Reading the interface of a minibinder against cellobiose phosphorylase

The surface this binder covers is made of a strand with an exposed edge, a short helix beside it, and a neighbouring patch where a tryptophan lies between arginines. The target sequence is from a Paenibacillaceae cellobiose phosphorylase and may represent just one domain. All structures and effects on binding described here are a prediction model's presumably reasonable guesses, and none has been measured.

Target: MGAYYNCMRCMNQRVRIWTRDGCIHEGRIVRVDSDNVYMETDRRDGSFGTRNSILTLSLFTLLAIALI

Starting binder, 93 residues: DKEKPLFFFIDEGNVSLNIEITVKFDKNGNAKKSDIKVKEEVKSKKAKKLIDEFIRYIKKHLKKVKNLKDYEKFKDLVAKEMLKYLKLLEKLQ

A model of the two together, with the target as the first chain:
Amino acid sequence: MGAYYNCMRCMNQRVRIWTRDGCIHEGRIVRVDSDNVYMETDRRDGSFGTRNSILTLSLFTLLAIALI
Amino acid sequence: DKEKPLFFFIDEGNVSLNIEITVKFDKNGNAKKSDIKVKEEVKSKKAKKLIDEFIRYIKKHLKKVKNLKDYEKFKDLVAKEMLKYLKLLEKLQ
């Protein structure tokens, strides 16, 4: 599966990920399994930016990955 | 020597597409070398036409990338265009 292997190639690196819903996500890939990629993001949504959060994205929804 | 890899991929039923793009930049941020690798397996003639058109679009715009700023624009442009092709592929049933 192209999404899995491309995410694994970018393990522990900062990436920009485009998803099928038209969203763009940026963060560091910290884990990849058969179904999901897990990203450490610097989320500021309704909180102070003192803690990173883990964003889970389904591999099925991924369109593109860029190293940033 | 800065290399900024970019991956595009589709894995839906009758379409398997994996595109890997690399661009190397010199110390001044100018593009020195670009490469594109395409692996496609497409079972439908209509879907293949769409995928081949998308690949041509990528190659045309990749040739226009002269610096890091162009490459940032290229990534967003292609990702947005990819959404158009995905919608067209969904309609082919």
């Amino acid at each position: 599966m192209g999404a899995y292997y491309n995410c694994m190639r970018c393990m522990n690196q900062r990436v920009r990920i485009w998803t099928r819903d038209g969203c763009i996500h940026e963060g560091r890939i910290v884990r990849v399994d058969s179904d999901n990629v897990y990203m450490e993001t610097d989320r500021r949504d309704g909180s102070f930016g003192t803690r990173n959060s883990i964003l889970t994205l389904s591999l099925f929804t991924l369109l593109a990955i860029a190293l940033i | 020597d800065k290399e900024k890899p970019l991956f595009f991929f589709i894995d839906e039923g009758n379409v398997s597409l994996n595109i890997e793009i690399t661009v190397k930049f010199d110390k001044n941020g100018n593009a020195k070398k670009s490469d594109i690798k395409v692996k496609e397996e497409v079972k439908s003639k209509k879907a293949k036409k769409l995928i081949d058109e998308f690949i041509r679009y990528i190659k045309k715009h990749l040739k226009k990338v002269k610096n890091l700023k162009d490459y940032e624009k290229f990534k967003d442009l292609v990702a947005k265009e990819m959404l158009k092709y995905l919608k067209l592929l969904e309609k082919l049933q």

The binder's first strand pairs with the target through backbone hydrogen bonds to L63, I65 and L67, while its second helix lies over target W18 and L63. Each design edits the best one so far, called the incumbent. Edits always refer to the binder.

What does L6V/F7N/A79G do to the starting design? On the first strand, L6 rests on target A66 and F7 covers target N6, R9 and C10; on the second helix, A79 touches target W18. The design ranks lower. V6 still meets A66 and N7 hydrogen-bonds to N6, but the packing on R9 and C10 is gone, and G79 hardly reaches W18. Lost nonpolar cover is a likely cause, though the edits cannot be separated.

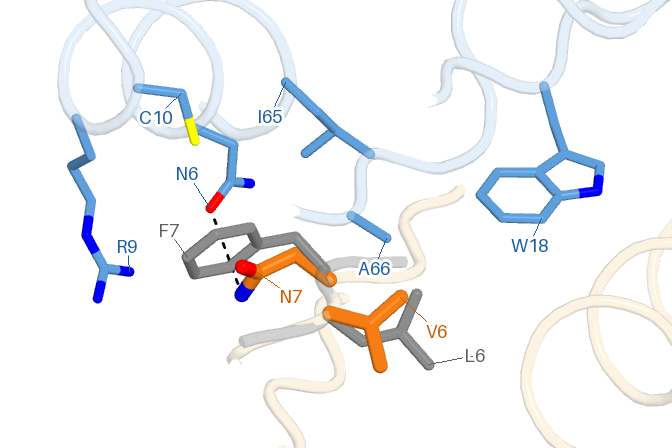
F7N and L6V near target N6, R9, C10 and A66, with old side chains gray, new ones orange and target residues blue. Throughout, dashed lines are the polar contacts of just the one model drawn; the text counts only contacts that most of the models share.

How does L6Y/F9M/E12S fare? Besides L6 on target A66, it replaces F9, which nestles among target A3, N6 and L62 to I65, and E12, which forms a salt bridge with target R20. Predicted affinity falls sharply. The binder slides: Y6 moves to L67, the backbone of M9 bonds to I65 instead of L63, and the salt bridge disappears. The strand pairing has slipped, and any of these edits could be responsible.

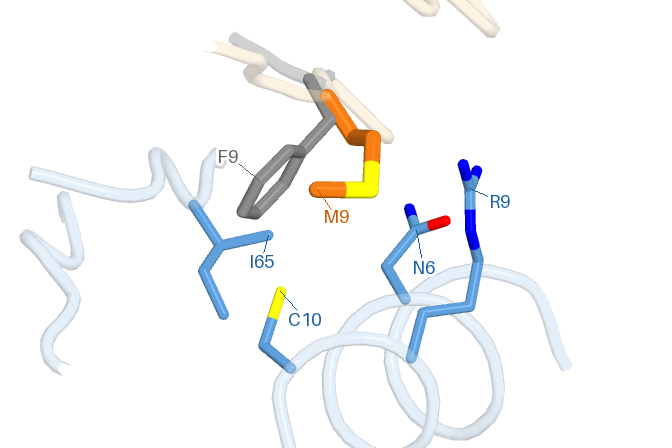
F9M near target N6, R9, C10 and I65, with the old binder laid onto the new pose.

What about P5K/A79M, where P5 pairs with and leans on target L67, and A79 sits against target W18? The modelled interface improves, and this becomes the incumbent. K5 keeps the contacts with L67, although it brings positive charge near target R9. M79 reaches across W18, L63 and A64. Methionine plausibly fills space that alanine left empty, and removing proline may suit the strand, so the credit could belong to either.

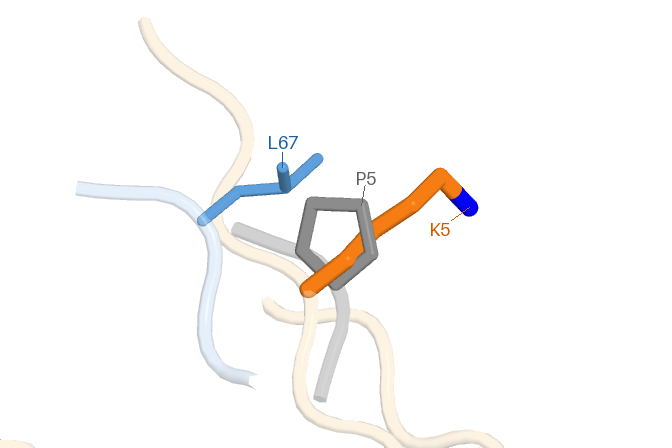
P5K beside target L67.

Does K75E/L86F change the picture? Both sit on the second helix, K75 on target W18 near the like-charged R16, and L86 on target L63. The ranking stays about level, and the incumbent remains. E75 forms a salt bridge with R16, but binder E72 loses its own. F86 adds contact with R20, while M79 lets go of L63. The new contacts seem mostly to replace old ones.

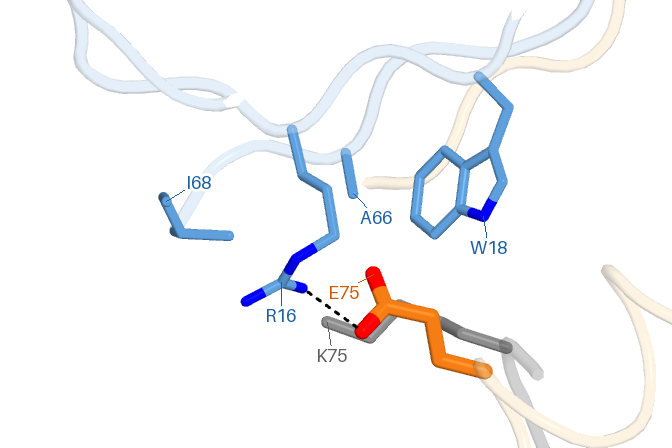
K75E with target R16, W18, A66 and I68.

And K4E/M82Y? K4, early in the first strand, only brushes target L67 and I68, while M82 on the second helix lies against target L63. Predicted affinity is essentially unchanged. E4 stays peripheral. Y82 keeps the packing and hydrogen-bonds to the backbone of L63, but binder F9 loses its bond to that residue, so this may be another even exchange.

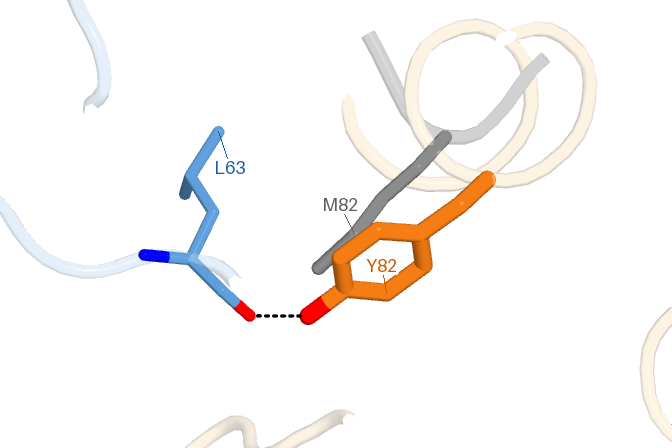
M82Y beside target L63.

What happens with D11Q alone, at a first-strand residue that merely grazes target M1? The edit is predicted to diminish binding. Q11 scarcely touches target R20, while binder N18 loses its hydrogen bond to target N6 and M79 loses L63. Contacts at position 11 explain little; the short, charged aspartate may help hold the local shape.

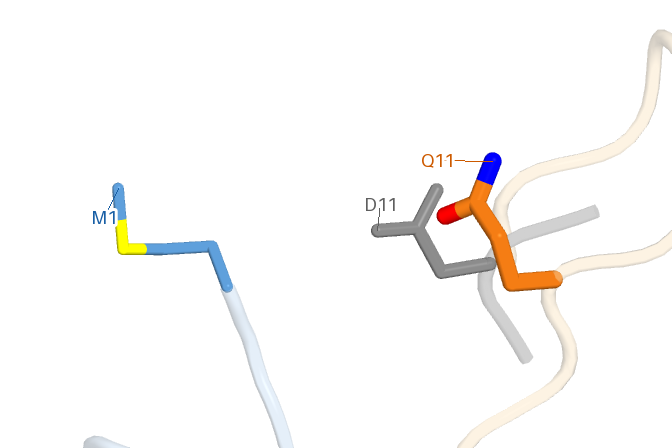
D11Q near target M1.

Where does K4N/K39I/L86V land? K4 skims target L67 and I68, K39 on the third strand has no lasting target contact, and L86 rests on target L63. It ranks higher and takes over as the incumbent. N4 and V86 touch the target only lightly, and I39 stays clear, so the contacts do not explain the gain. Isoleucine favors strands and might steady the fold, and removing lysines might help against an arginine-rich target.

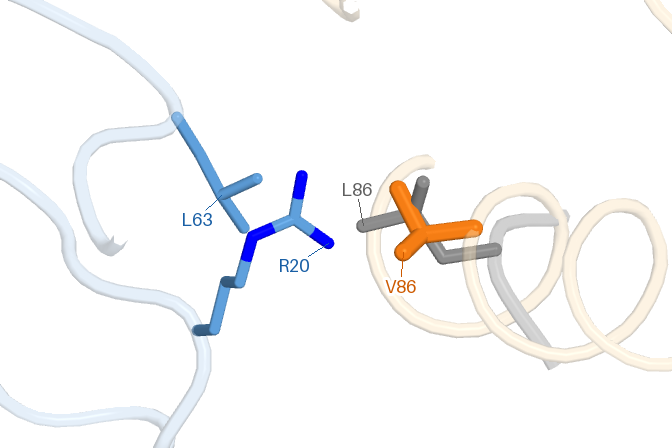
L86V near target R20 and L63.

What follows from D11W/K75F/M79I? D11 is at the fringe near target M1 and G2, K75 lies on target W18 near R16, and M79 spans W18 and A64. The modelled interface deteriorates badly. W11 finds target F60 and a backbone hydrogen bond to R20, and F75 covers W18 and A66. However, I79 reaches only W18, and the bond from binder N18 to target N6 is lost. Added aromatic contact may not make up for these losses.

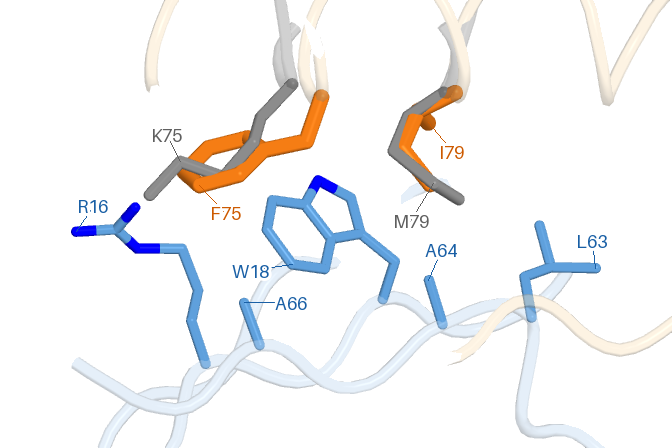
K75F and M79I with target R16, W18, L63, A64 and A66.

How about D11E/V86R, given that D11 only skirts target M1 and G2, and V86 target R20 and L63? This design ranks below the incumbent. E11 remains marginal, while R86 packs against L63 but places its positive charge beside R20. Repulsion is a reasonable suspect, although replacing D11 has already carried a cost by itself.

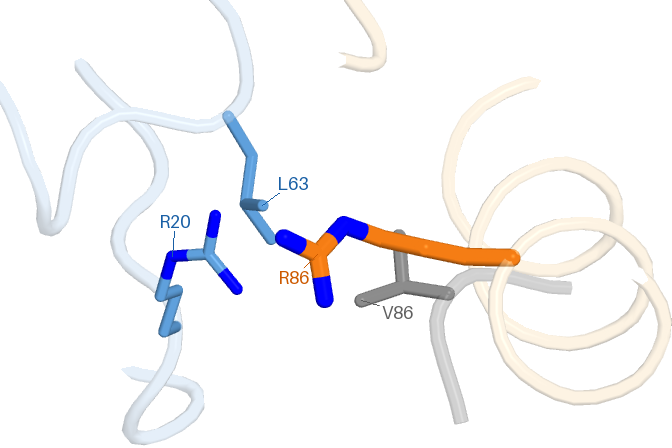
V86R near target R20 and L63.

What does N18E do on the second strand, where the binder's asparagine hydrogen-bonds to target N6? Predicted affinity falls. E18 makes only glancing contact with G2 and N6, and the bond is gone. With no other edit involved, this suggests that the shorter, neutral amide, which both donates and accepts hydrogen bonds, is the better match.

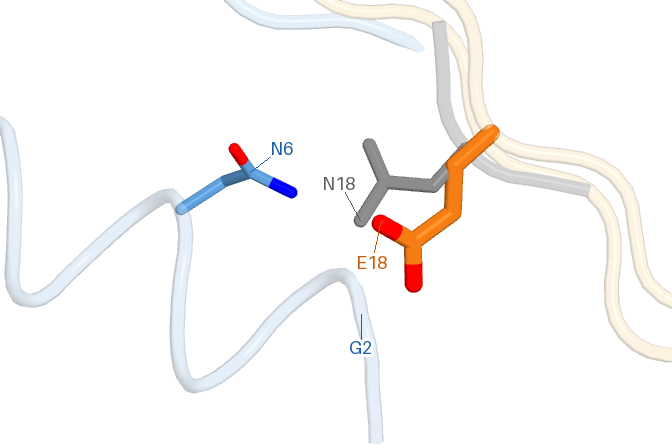
N18E near target G2 and N6.

How does the interface respond to L6T/F8T/M82Q? L6 lies on target W18 and A66, F8 just brushes target L63 and A64, and M82 rests on L63. The design roughly ties with the incumbent, which stays. T6 keeps A66 but not W18, and both T8 and Q82 hydrogen-bond to the backbone of L63. These bonds may offset the reduced packing, and strand-friendly threonine appears to be tolerated.

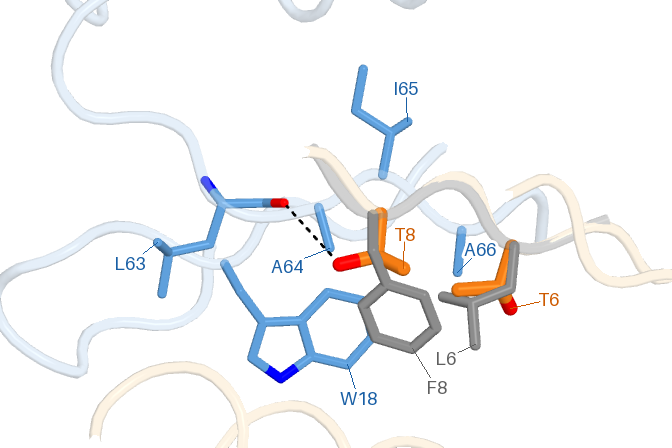
L6T and F8T with target W18 and L63 to A66.

What of K5S/L6W/V86T? K5 pairs with target L67, L6 touches target W18 and A66, and V86 lies at the margin by target R20 and L63. The set is predicted to diminish binding greatly. S5 preserves the contacts with L67, T86 stays marginal, and W6 spreads over W18, A64 and A66. Yet binder K75 loses W18 and L83 loses L63, suggesting that the bulky ring may push the second helix off its seat.

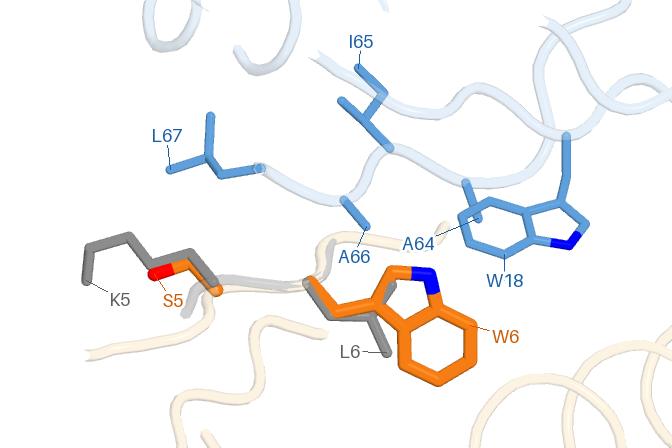
L6W and K5S with target W18 and A64 to L67.

What comes of L6Y/E12P, replacing the leucine on target W18 and A66 and the glutamate paired with target R20? It ranks far lower. The pose shifts, with binder F7 bonding to L67 in place of I65, and Y6 and P12 make only faint contact. Both designs with Y6 have slipped, but both also gave up the E12 salt bridge, so either change may be the trigger.

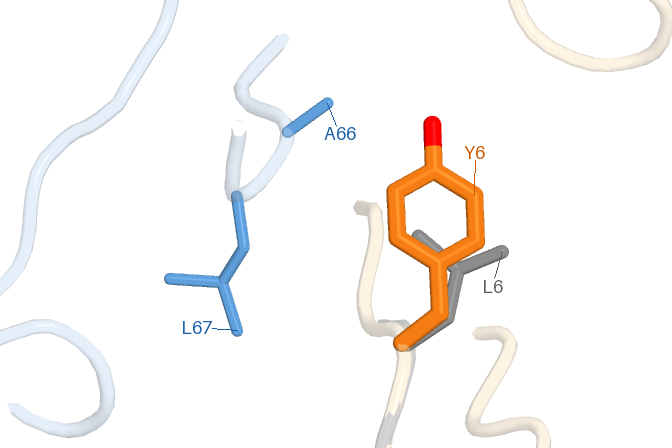
L6Y near target A66 and L67, with the old binder laid onto the new pose.

What does F9M do by itself? The phenylalanine sits between target G2, A3 and N6 in the helix and target L62 to I65. Predicted affinity rises, and the design becomes the incumbent. M9 keeps A3, L62 to I65 and the backbone bond to L63, while giving up G2 and N6. A flexible side chain may fit this pocket more comfortably than a rigid ring. The earlier slip with F9M therefore probably owed more to its companion edits.

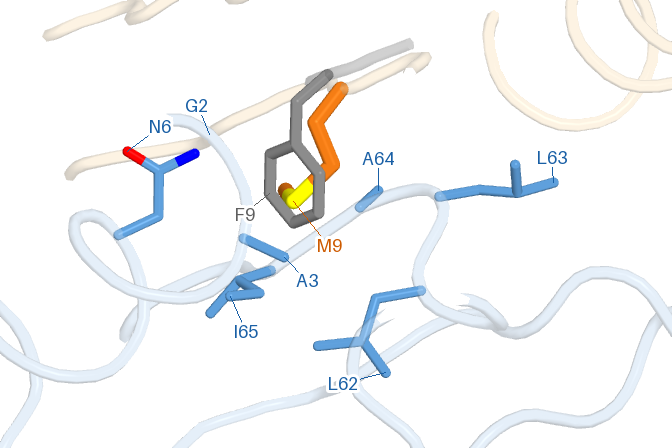
F9M among target G2, A3, N6 and L62 to I65.

Does F7Y/F8V/V86F move the ranking? F7 covers target N6, R9, C10 and I65, F8 touches target A64, and V86 now rests on target L63. There is little change, and the incumbent holds. Y7 reproduces the contacts of phenylalanine, suggesting that the ring is what counts. V8 hardly meets the target, and F86 leans on R20, which loses a salt bridge with binder E90.

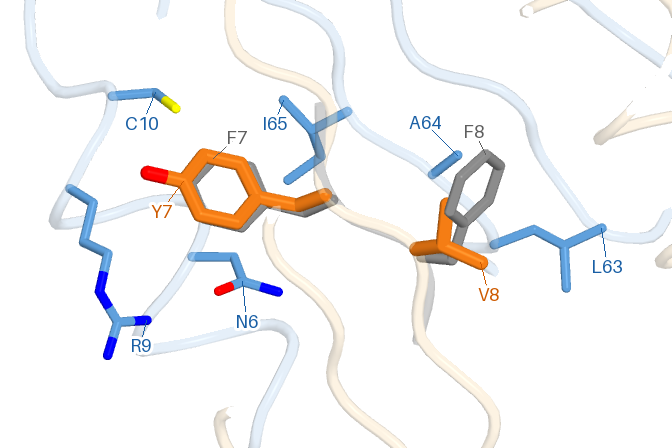
F7Y and F8V with target N6, R9, C10 and L63 to I65.

What happens with L6Q/F8Y, whose original residues rest on target A66 and A64 respectively? Predicted affinity drops steeply. The binder adopts a different pose, with Q6 hydrogen-bonding to the backbone of L67 and Y8 moving onto A66. A long polar side chain at position 6 may favor another alignment, though the tyrosine could contribute too.

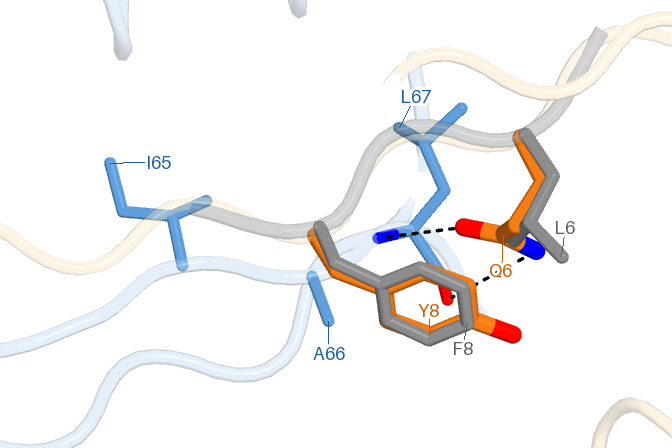
L6Q and F8Y near target I65 to L67, with the old binder laid onto the new pose.

How does L6M/K75F/L83I compare? L6 sits on target A66, K75 on target W18 near R16, and L83 on the second helix lightly meets target R20, G22 and L63. The modelled interface deteriorates. M6 retains A66, F75 turns toward A64 and A66, and I83 meets W18, while binder M79 and V86 both lose L63. The helix seems to settle less favorably, despite shedding the like charge near R16.

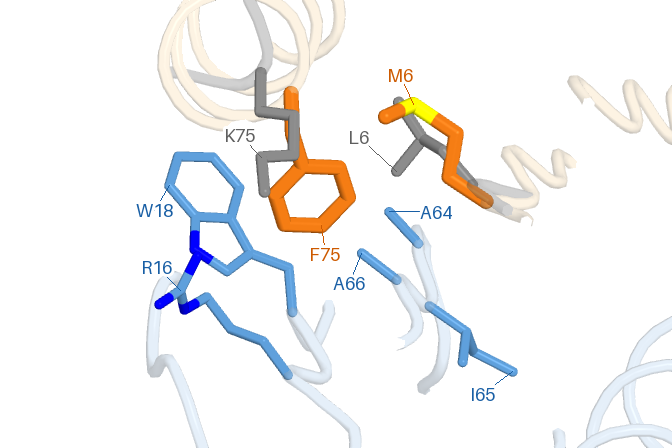
K75F and L6M with target R16, W18 and A64 to A66.

And F8M alone, where the phenylalanine lies against target A64? The design ranks about the same, leaving the incumbent in place. M8 only skims L63 and A64, and binder V86 loses its packing on L63. The ring at position 8 apparently contributes little.

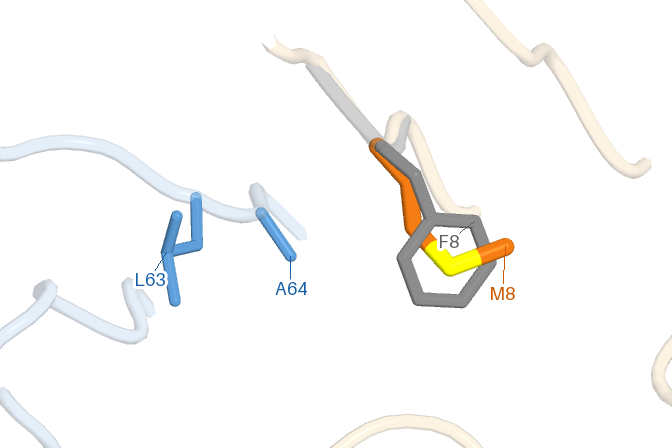
F8M near target L63 and A64.

The best design overall is thus the one that introduced F9M alone, and it carries K4N/P5K/F9M/K39I/A79M/L86V relative to the start. It ranks far above the starting design, and its interface is predicted with confidence.

Final binder: DKENKLFFMIDEGNVSLNIEITVKFDKNGNAKKSDIKVIEEVKSKKAKKLIDEFIRYIKKHLKKVKNLKDYEKFKDLVMKEMLKYVKLLEKLQ

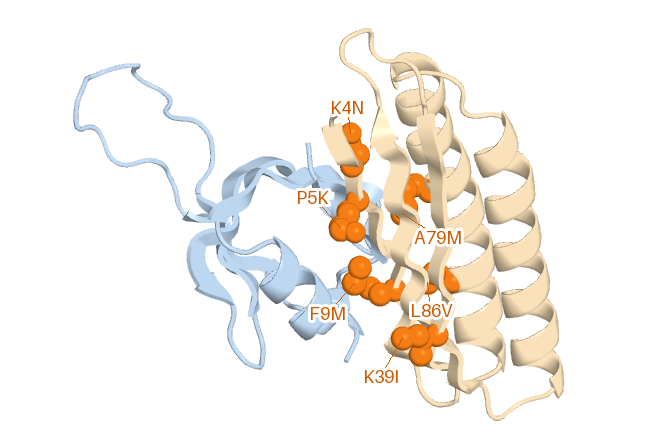
The whole final complex, with the target pale blue, the binder pale orange and side chains that differ from the start as orange spheres.

For this target, the predictions favor a strand held in register, with binder positions 5, 7 and 9 bonded to the backbone of target L67, I65 and L63. Position 7 suits an aromatic ring over target N6, R9 and C10, and position 9 prefers methionine to phenylalanine. Position 6 suits leucine against target A66, with threonine tolerated in combination. Position 8 accepts several side chains.

On the second helix, the favored design has methionine at 79 spanning target W18, L63 and A64, a side chain at 82 that lies on L63, and a small nonpolar residue at 86. Around this core, it keeps D11, has N18 bonded to target N6, and meets the target's arginines with glutamates: E12 and E90 at R20, E20 at R9, and E72 at R16.

The predictions argue most directly against glutamine at 11 and glutamate at 18. Tyrosine, tryptophan or glutamine at 6, phenylalanine at 75, arginine at 86 and loss of E12 also appear only in lower-ranked designs, though always alongside other edits. Above all, avoid buying a new contact at the expense of the strand pairing or the helix's seat on the target.